Tuning a nanobody against a NarL/FixJ response regulator

The target was a DNA-binding response regulator of the NarL/FixJ family, from Nocardioides.

Target sequence: MIRVVIADDHVLVRMGIGTILGEQRDITVCGSAGTGEDAVALARTLAPDVVLLDLSMPGCGGLAAAAEIVAANAGVHVLVHTCHGAPALIRAALAVGATGYLFKGADAGQIVDAVRAVHRGDVWLCPAAATALADDLLIEDSRPPRNRGGRPRHRRGPWVRRPTR

Starting nanobody: QVQLQESGGGLVQPGGSLRLSCAASGSTSSIYAMGWYRQAPGKQRELVAAINSRGSTEYADSVKGRFTISRDNAKNTVYLQMNSLKPEDTAVYYCTAYDSRPNEDYWGQGTQVTVSS

Modelled complex:
């Protein structure tokens, strides 16, 4: 059973995603939050498998919340669900340890697939995010020599697959 | 396309009750949540109540204990039972729906609720 916390300040979005995920036999929504601070608190108290987190919440709460959740809670995966697709924001989310980046507008199947993938320990990037990062890598090829190879950033923590519960 | 039609608004005395209905039509198979927002003249649109198809609900603090949202999933219809109405509940009430897609939230045309002594 994949336990999910939904963090988004838009009430209908939280409730609609709760329906989408709750219809799956292997997924349960164990909490929801309207702020980054509440998402951090729920990650501590509920120890979910996945936090589906909106970066659009006011201030720097969404990205800061992602960083804090990952740093404080071994085995919790952060899946970003946001309107923002700028390559710098995608990189920042991955750098703080998020393992999924899903664009708002993804259909119900993509939302479910992303939750399952990050729970398995895979990195999930929606096509727009993957394209933005790929384009950024091609620009990198025109710079002085750097360590390139398509290798993902190597990290053992949040990228390690969690045991099935 | 989803179309939302509100009904049940009107004029009522303070302490009275009204029941709003919102029927969804069109491509309704992907509606995952519905709710009510309200807007008084010169004010921002604010949440009143929301419900998902699994029965989870949320309410604005200002209406808790007085308003009840319910849903008939078979009819894709939500209801807002409004009891103990106050003059500050006077607003246009809009039905809204979420279907995960990015375009825009679905909104009804609105129904006027007026609470006046």
């Amino acid at each position: 059973m994949i336990r999910v916390v939904i963090a988004d300040d838009h009430v209908l979005v939280r409730m609609g995603i709760g329906t989408i995920l709750g219809e799956q036999r292997d997924i349960t929504v164990c909490g929801s939050a309207g702020t980054g601070e509440d998402a951090v608190a729920l990650a501590r108290t509920l120890a979910p498998d996945v936090v589906l987190l909106d970066l659009s919440m006011p201030g720097c709460g969404g990205l800061a919340a992602a960083a804090e959740i990952v740093a404080a809670n071994a085995g919790v995966h952060v899946l970003v669900h946001t309107c923002h697709g700028a390559p710098a924001l995608i990189r920042a989310a991955l750098a703080v340890g998020a393992t999924g980046y899903l664009f708002k507008g993804a259909d119900a199947g993509q939302i479910v697939d992303a939750v399952r993938a990050v729970h398995r320990g895979d990195v999930w990037l929606c096509p727009a995010a993957a394209t933005a990062l790929a384009d950024d890598l091609l620009i990198e090829d025109s710079r002085p020599p750097r360590n390139r190879g398509g290798r993902p950033r190597h990290r053992r923590g949040p990228w390690v697959r969690r045991p099935t519960r | 396309q989803v179309q939302l039609q509100e009904s049940g608004g009107g004029l009522v005395q303070p302490g009275g009750s009204l029941r709003l209905s919102c029927a969804a039509s069109g491509s309704t198979s992907s509606i995952y949540a519905m709710g009510w927002y309200r807007q008084a003249p010169g004010k921002q649109r604010e949440l009143v109540a929301a419900i998902n198809s699994r029965g989870s609900t949320e309410y604005a603090d200002s209406v808790k204990g007085r308003f009840t949202i319910s849903r008939d999933n078979a009819k894709n219809t939500v209801y807002l039972q409004m009891n103990s109405l106050k003059p500050e509940d006077t607003a246009v009430y809009y039905c809204t729906a979420y279907d995960s897609r990015p375009n825009e939230d679905y909104w009804g045309q609105g129904t006027q609720v007026t609470v006046s002594s």

Residues are numbered sequentially along each chain, not by an antibody scheme. Every structure and outcome here is a computed prediction, not a lab measurement.

The site centered on a helical stretch of the target from V11 to E23, with H10 and the segment from K104 to A108 nearby. It offered hydrophobic side chains such as L12, V13 and M15, flanked by the charges of R14 and E23.

The first mutant combined P102S and E104Y in CDR3, and was predicted to perform better than the starting design. The binder's P102 had rested against target K104 and G105, whereas serine only grazed G105. Binder position 104 made no steady contact before or after, and binder N52 lost its hydrogen bond to the target's M15 backbone. These contacts did not explain the gain. The mutant became the baseline, the best design so far and the parent of the next.

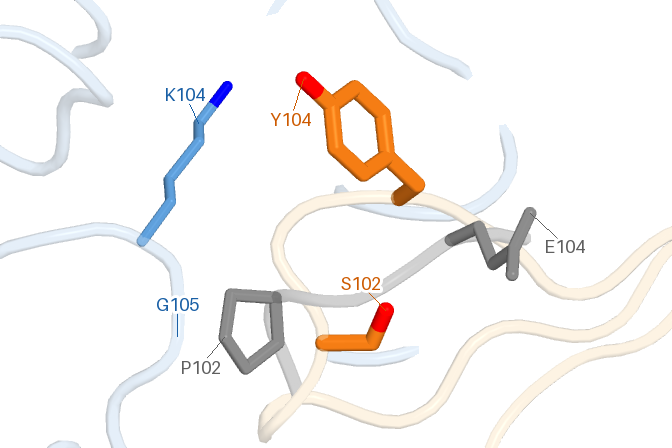
P102S and E104Y near target K104 and G105, with old side chains in gray, new ones in orange and target residues in blue. In every panel, a dashed line is a polar contact in that particular model; the description keeps to bonds found in a majority of the models.

Adding I51R and S102G was classed as enhancing predicted affinity. Arginine at CDR2 position 51 only brushed target M15, as isoleucine had, while G102 lightly touched target A106 as well as G105. Binder N52 regained its hydrogen bond, though other contacts disappeared, including a backbone bond between binder S100 and target G105. Glycine may have let the loop settle differently, but neither mutation was tested alone. Both were carried forward.

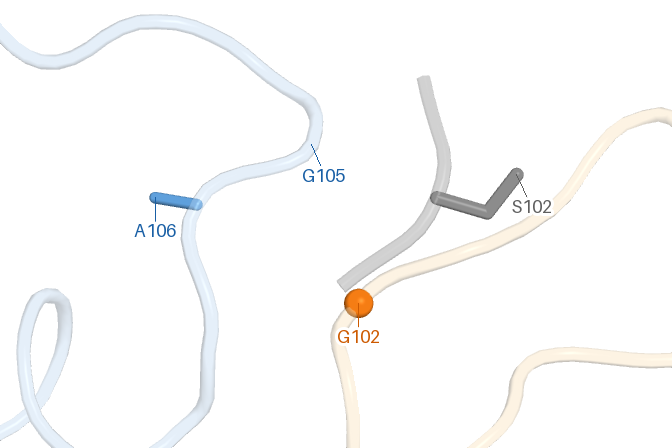
S102G beside target G105 and A106, with the old binder laid onto the new pose.

The binder with N52R was predicted to underperform the baseline. In CDR2, N52 had packed against target M15 and bonded to its backbone. Arginine kept the packing and reached further, hydrogen bonding to target T19 and the G18 backbone, but binder R54 lost its hold on T19 and G22. The longer side chain may have disturbed the fit of its own loop.

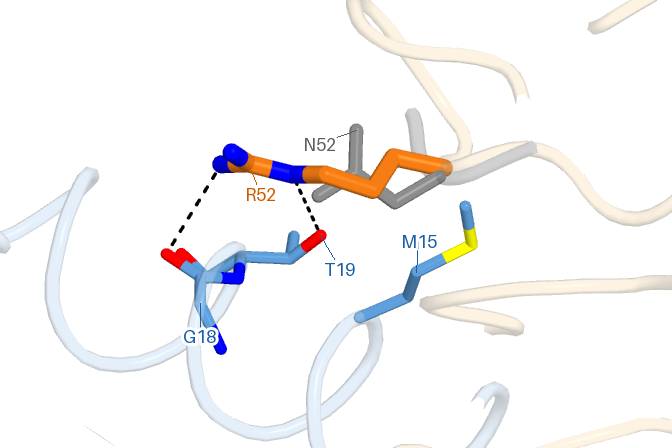
N52R with target M15, G18 and T19.

Y98G with D105N, both in CDR3, left the baseline with a large predicted advantage. The tyrosine had lain across target L12, V13 and G16, while glycine scarcely reached L12. Binder position 105 also lost a hydrogen bond to target H10. Uncovering the hydrophobic patch was a likely cost, although the two effects could not be separated.

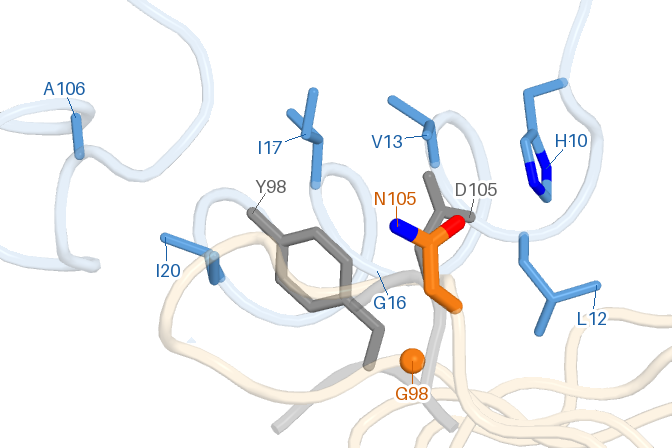
Y98G and D105N with target H10, L12, V13 and G16.

The R51D and Y98N mutant performed far worse than the baseline in the prediction. Binder position 51 stayed at the fringe of target M15. N98 still contacted target L12 but not V13 or G16, and binder Y104, which by now leaned on target H10 and V13 in the baseline, lost both. A small polar amide was probably a poor substitute for the ring, though the charge reversal may also have mattered.

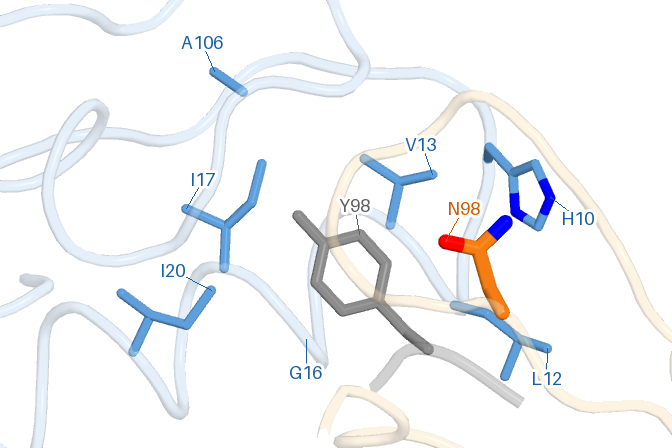
Y98N with target H10, L12, V13 and G16.

Y32K, in CDR1, came out as affinity-enhancing in the model. Lysine preserved the tyrosine's packing against target T19 and I20 and its backbone hydrogen bond to T19, while adding contact with G16 and a salt bridge to E23. Its hydrocarbon stem apparently did the ring's job while its charged tip found an acidic partner. Elsewhere, binder S100 gained a backbone bond to target A108, and binder D105 lost its bond to target H10. Y32K joined the baseline.

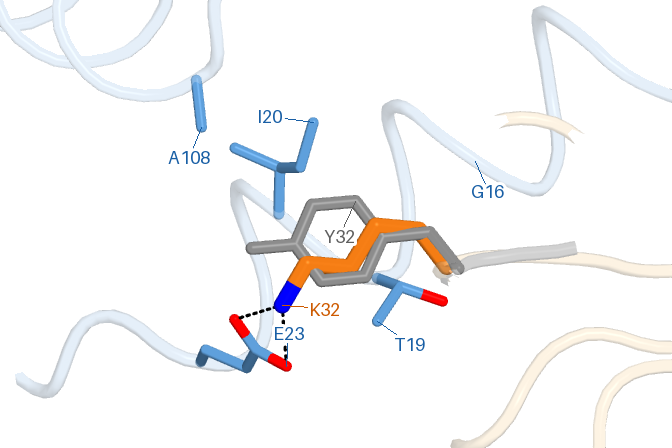
Y32K with target G16, T19, I20 and E23.

A binder carrying E58R and A97I was expected to bind less well than this new baseline. In CDR2, E58 had formed a salt bridge with target R14. Arginine still touched target V11 but put a positive charge beside R14, and the binder's N52 and R54 lost their bonds to the target backbone. Repulsion was the likeliest explanation, since CDR3 position 97 only skimmed target L12 either way, but E58R was not tested alone.

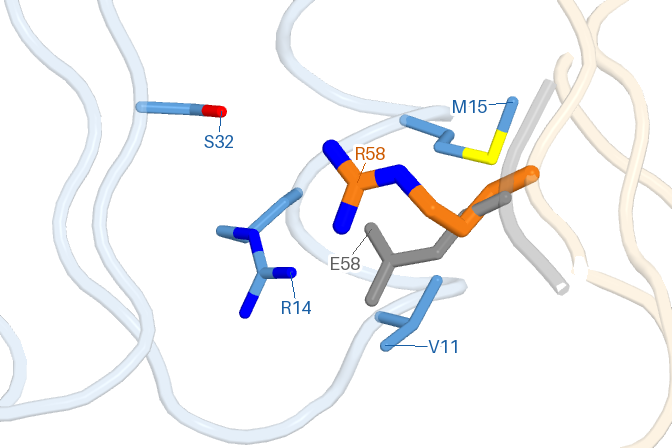
E58R with target V11, R14 and M15.

Between Y98Q and the baseline, predicted binding strongly favored the baseline. Glutamine retained contact with target L12 and V13 but lost G16, and binder Y104 again came away from target H10 and V13. A restored bond from binder D105 to H10 did not compensate. This single mutation isolated the value of Y98, whose flat ring probably suited the shallow surface that a glycine leaves on a helix.

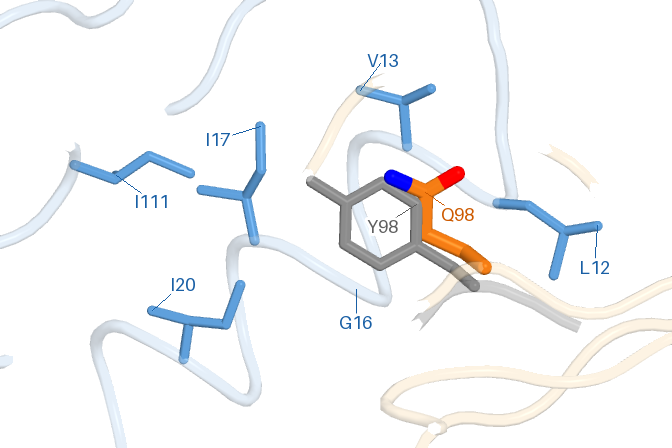
Y98Q with target L12, V13 and G16.

The CDR2 mutant with N52L and S56A was predicted to perform far worse than the baseline. It could not be placed reliably on the target, so its contacts were unknown. S56 had only brushed target M15, whereas N52 had made a hydrogen bond that a leucine side chain cannot. Losing that bond was a plausible but unproven cause.

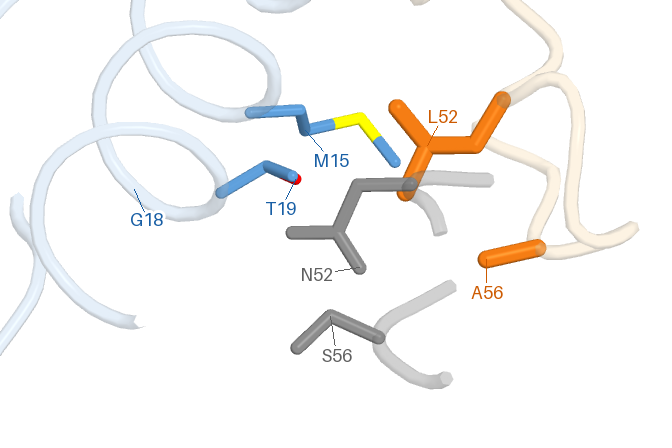
N52L and S56A with target M15, G18 and T19.

G35N in CDR1 with A50R in CDR2 was classed as sharply reducing predicted affinity, and again no trustworthy binding arrangement emerged. In the baseline, G35 sat just within reach of target L12, and A50 of target V11 and M15. Larger polar residues may not have fitted beside that hydrophobic surface.

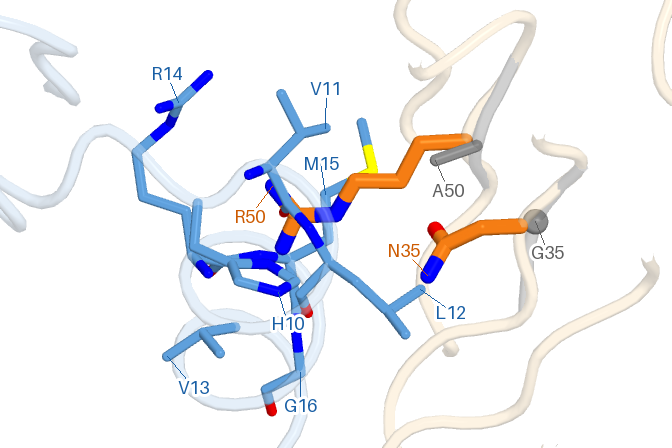
A50R and G35N with target H10 through G16, the mutant laid onto the earlier design's pose.

The binder with T96A and R101K, both in CDR3, roughly matched the baseline in predicted binding. Alanine gave up most of the threonine's contact with target L12, while lysine hovered by target G105, A106 and D107 as arginine had. Binder Y104 picked up a contact with target K104. The pair seemed tolerated but was not kept.

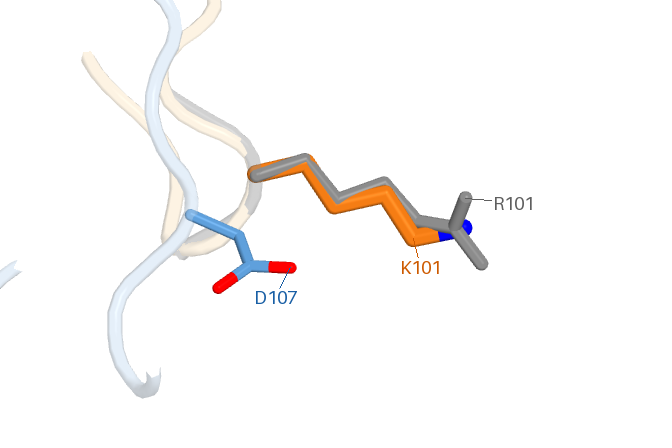
R101K beside target D107.

Setting R54A and S100Y against the baseline gave the predicted advantage to the baseline. In CDR2, alanine lost the arginine's packing against target T19 and G22 and its bond to the G22 backbone. In CDR3, Y100 kept the backbone bond to target A108 but added no contact. Either mutation could have been responsible.

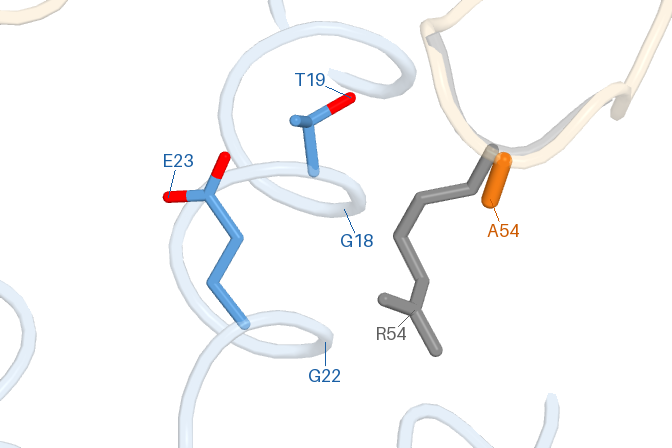
R54A with target G18, T19, G22 and E23.

R54S alone was predicted to perform on par with the baseline. Serine also gave up the arginine's contacts, keeping just a faint touch on target T19, while binder A33 gained contact with target L12. Arginine was therefore replaceable here, suggesting that the previous loss came from S100Y or from alanine in particular. The baseline kept R54.

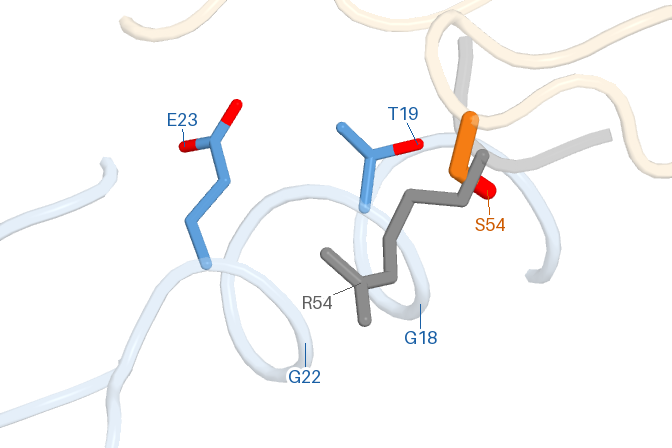
R54S with target G18, T19, G22 and E23.

A50F was computed to be affinity-reducing. Where alanine had only grazed target V11 and M15, phenylalanine packed against V11 and L12, so the contacts alone did not explain the decline. Together with the mutant containing A50R, this hinted that the position had little room for bulk.

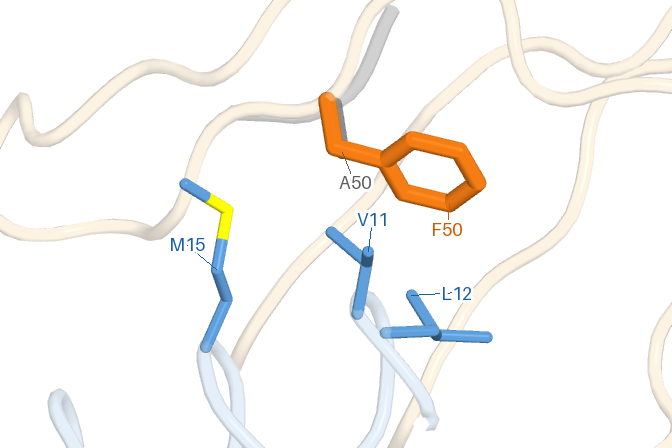
A50F with target V11, L12 and M15.

The binder with S53Y and G102H was predicted to fall far short of the baseline. CDR2 position 53 stayed marginal to target T19, and H102 brushed only target G105, where glycine had also reached A106 and D107. Binder T96 and Y104 lost their packing against target L12 and H10, respectively, while binder S100 gained target I20. Added bulk may have shifted the loops, but neither mutation could be singled out.

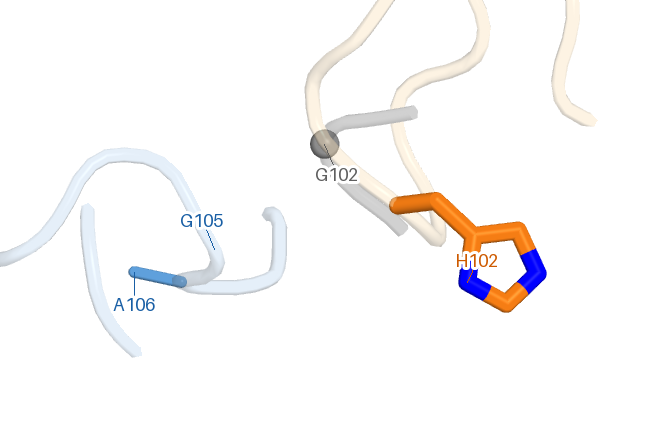
G102H with target G105 and A106.

The best design overall was the baseline established by Y32K. Relative to the start it carried Y32K, I51R, P102G and E104Y, and it was predicted to bind far better, with a confidently modelled interface.

Final nanobody: QVQLQESGGGLVQPGGSLRLSCAASGSTSSIKAMGWYRQAPGKQRELVAARNSRGSTEYADSVKGRFTISRDNAKNTVYLQMNSLKPEDTAVYYCTAYDSRGNYDYWGQGTQVTVSS

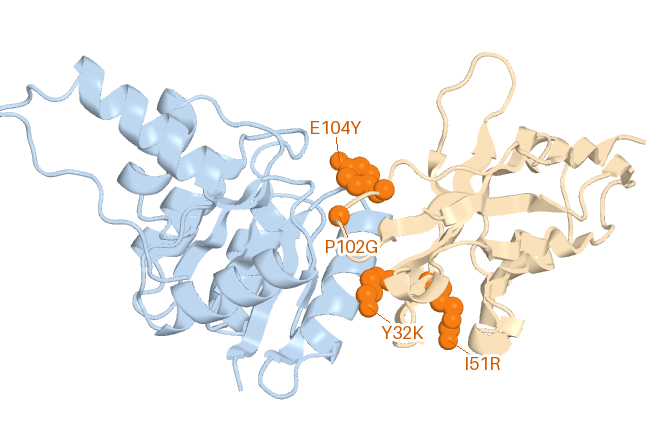
The final complex, with the target in pale blue, the binder in pale orange and side chains that differ from the start as orange spheres.

The predictions favored a binder that covered the target's hydrophobic helix and matched the charges on either side. The clearest requirement was tyrosine at binder position 98, lying over target L12, V13 and G16. Lysine at binder position 32 paired with target E23, glutamate at 58 with target R14, and a compact asparagine at 52 bonded to the target's M15 backbone. Binder Y104 against target H10 and V13, and the backbone bond from binder S100 to target A108, rounded out the interface, though their separate contributions were not established.

Binder positions 54, 96 and 101 tolerated some substitution. The predictions argued against replacing the ring at 98 with glycine or an amide, putting arginine at 52, or adding bulk at 50. On the weaker evidence of paired mutations, they also disfavored leucine at 52, a positive charge at 58, and larger side chains at 35, 53, 100 and 102.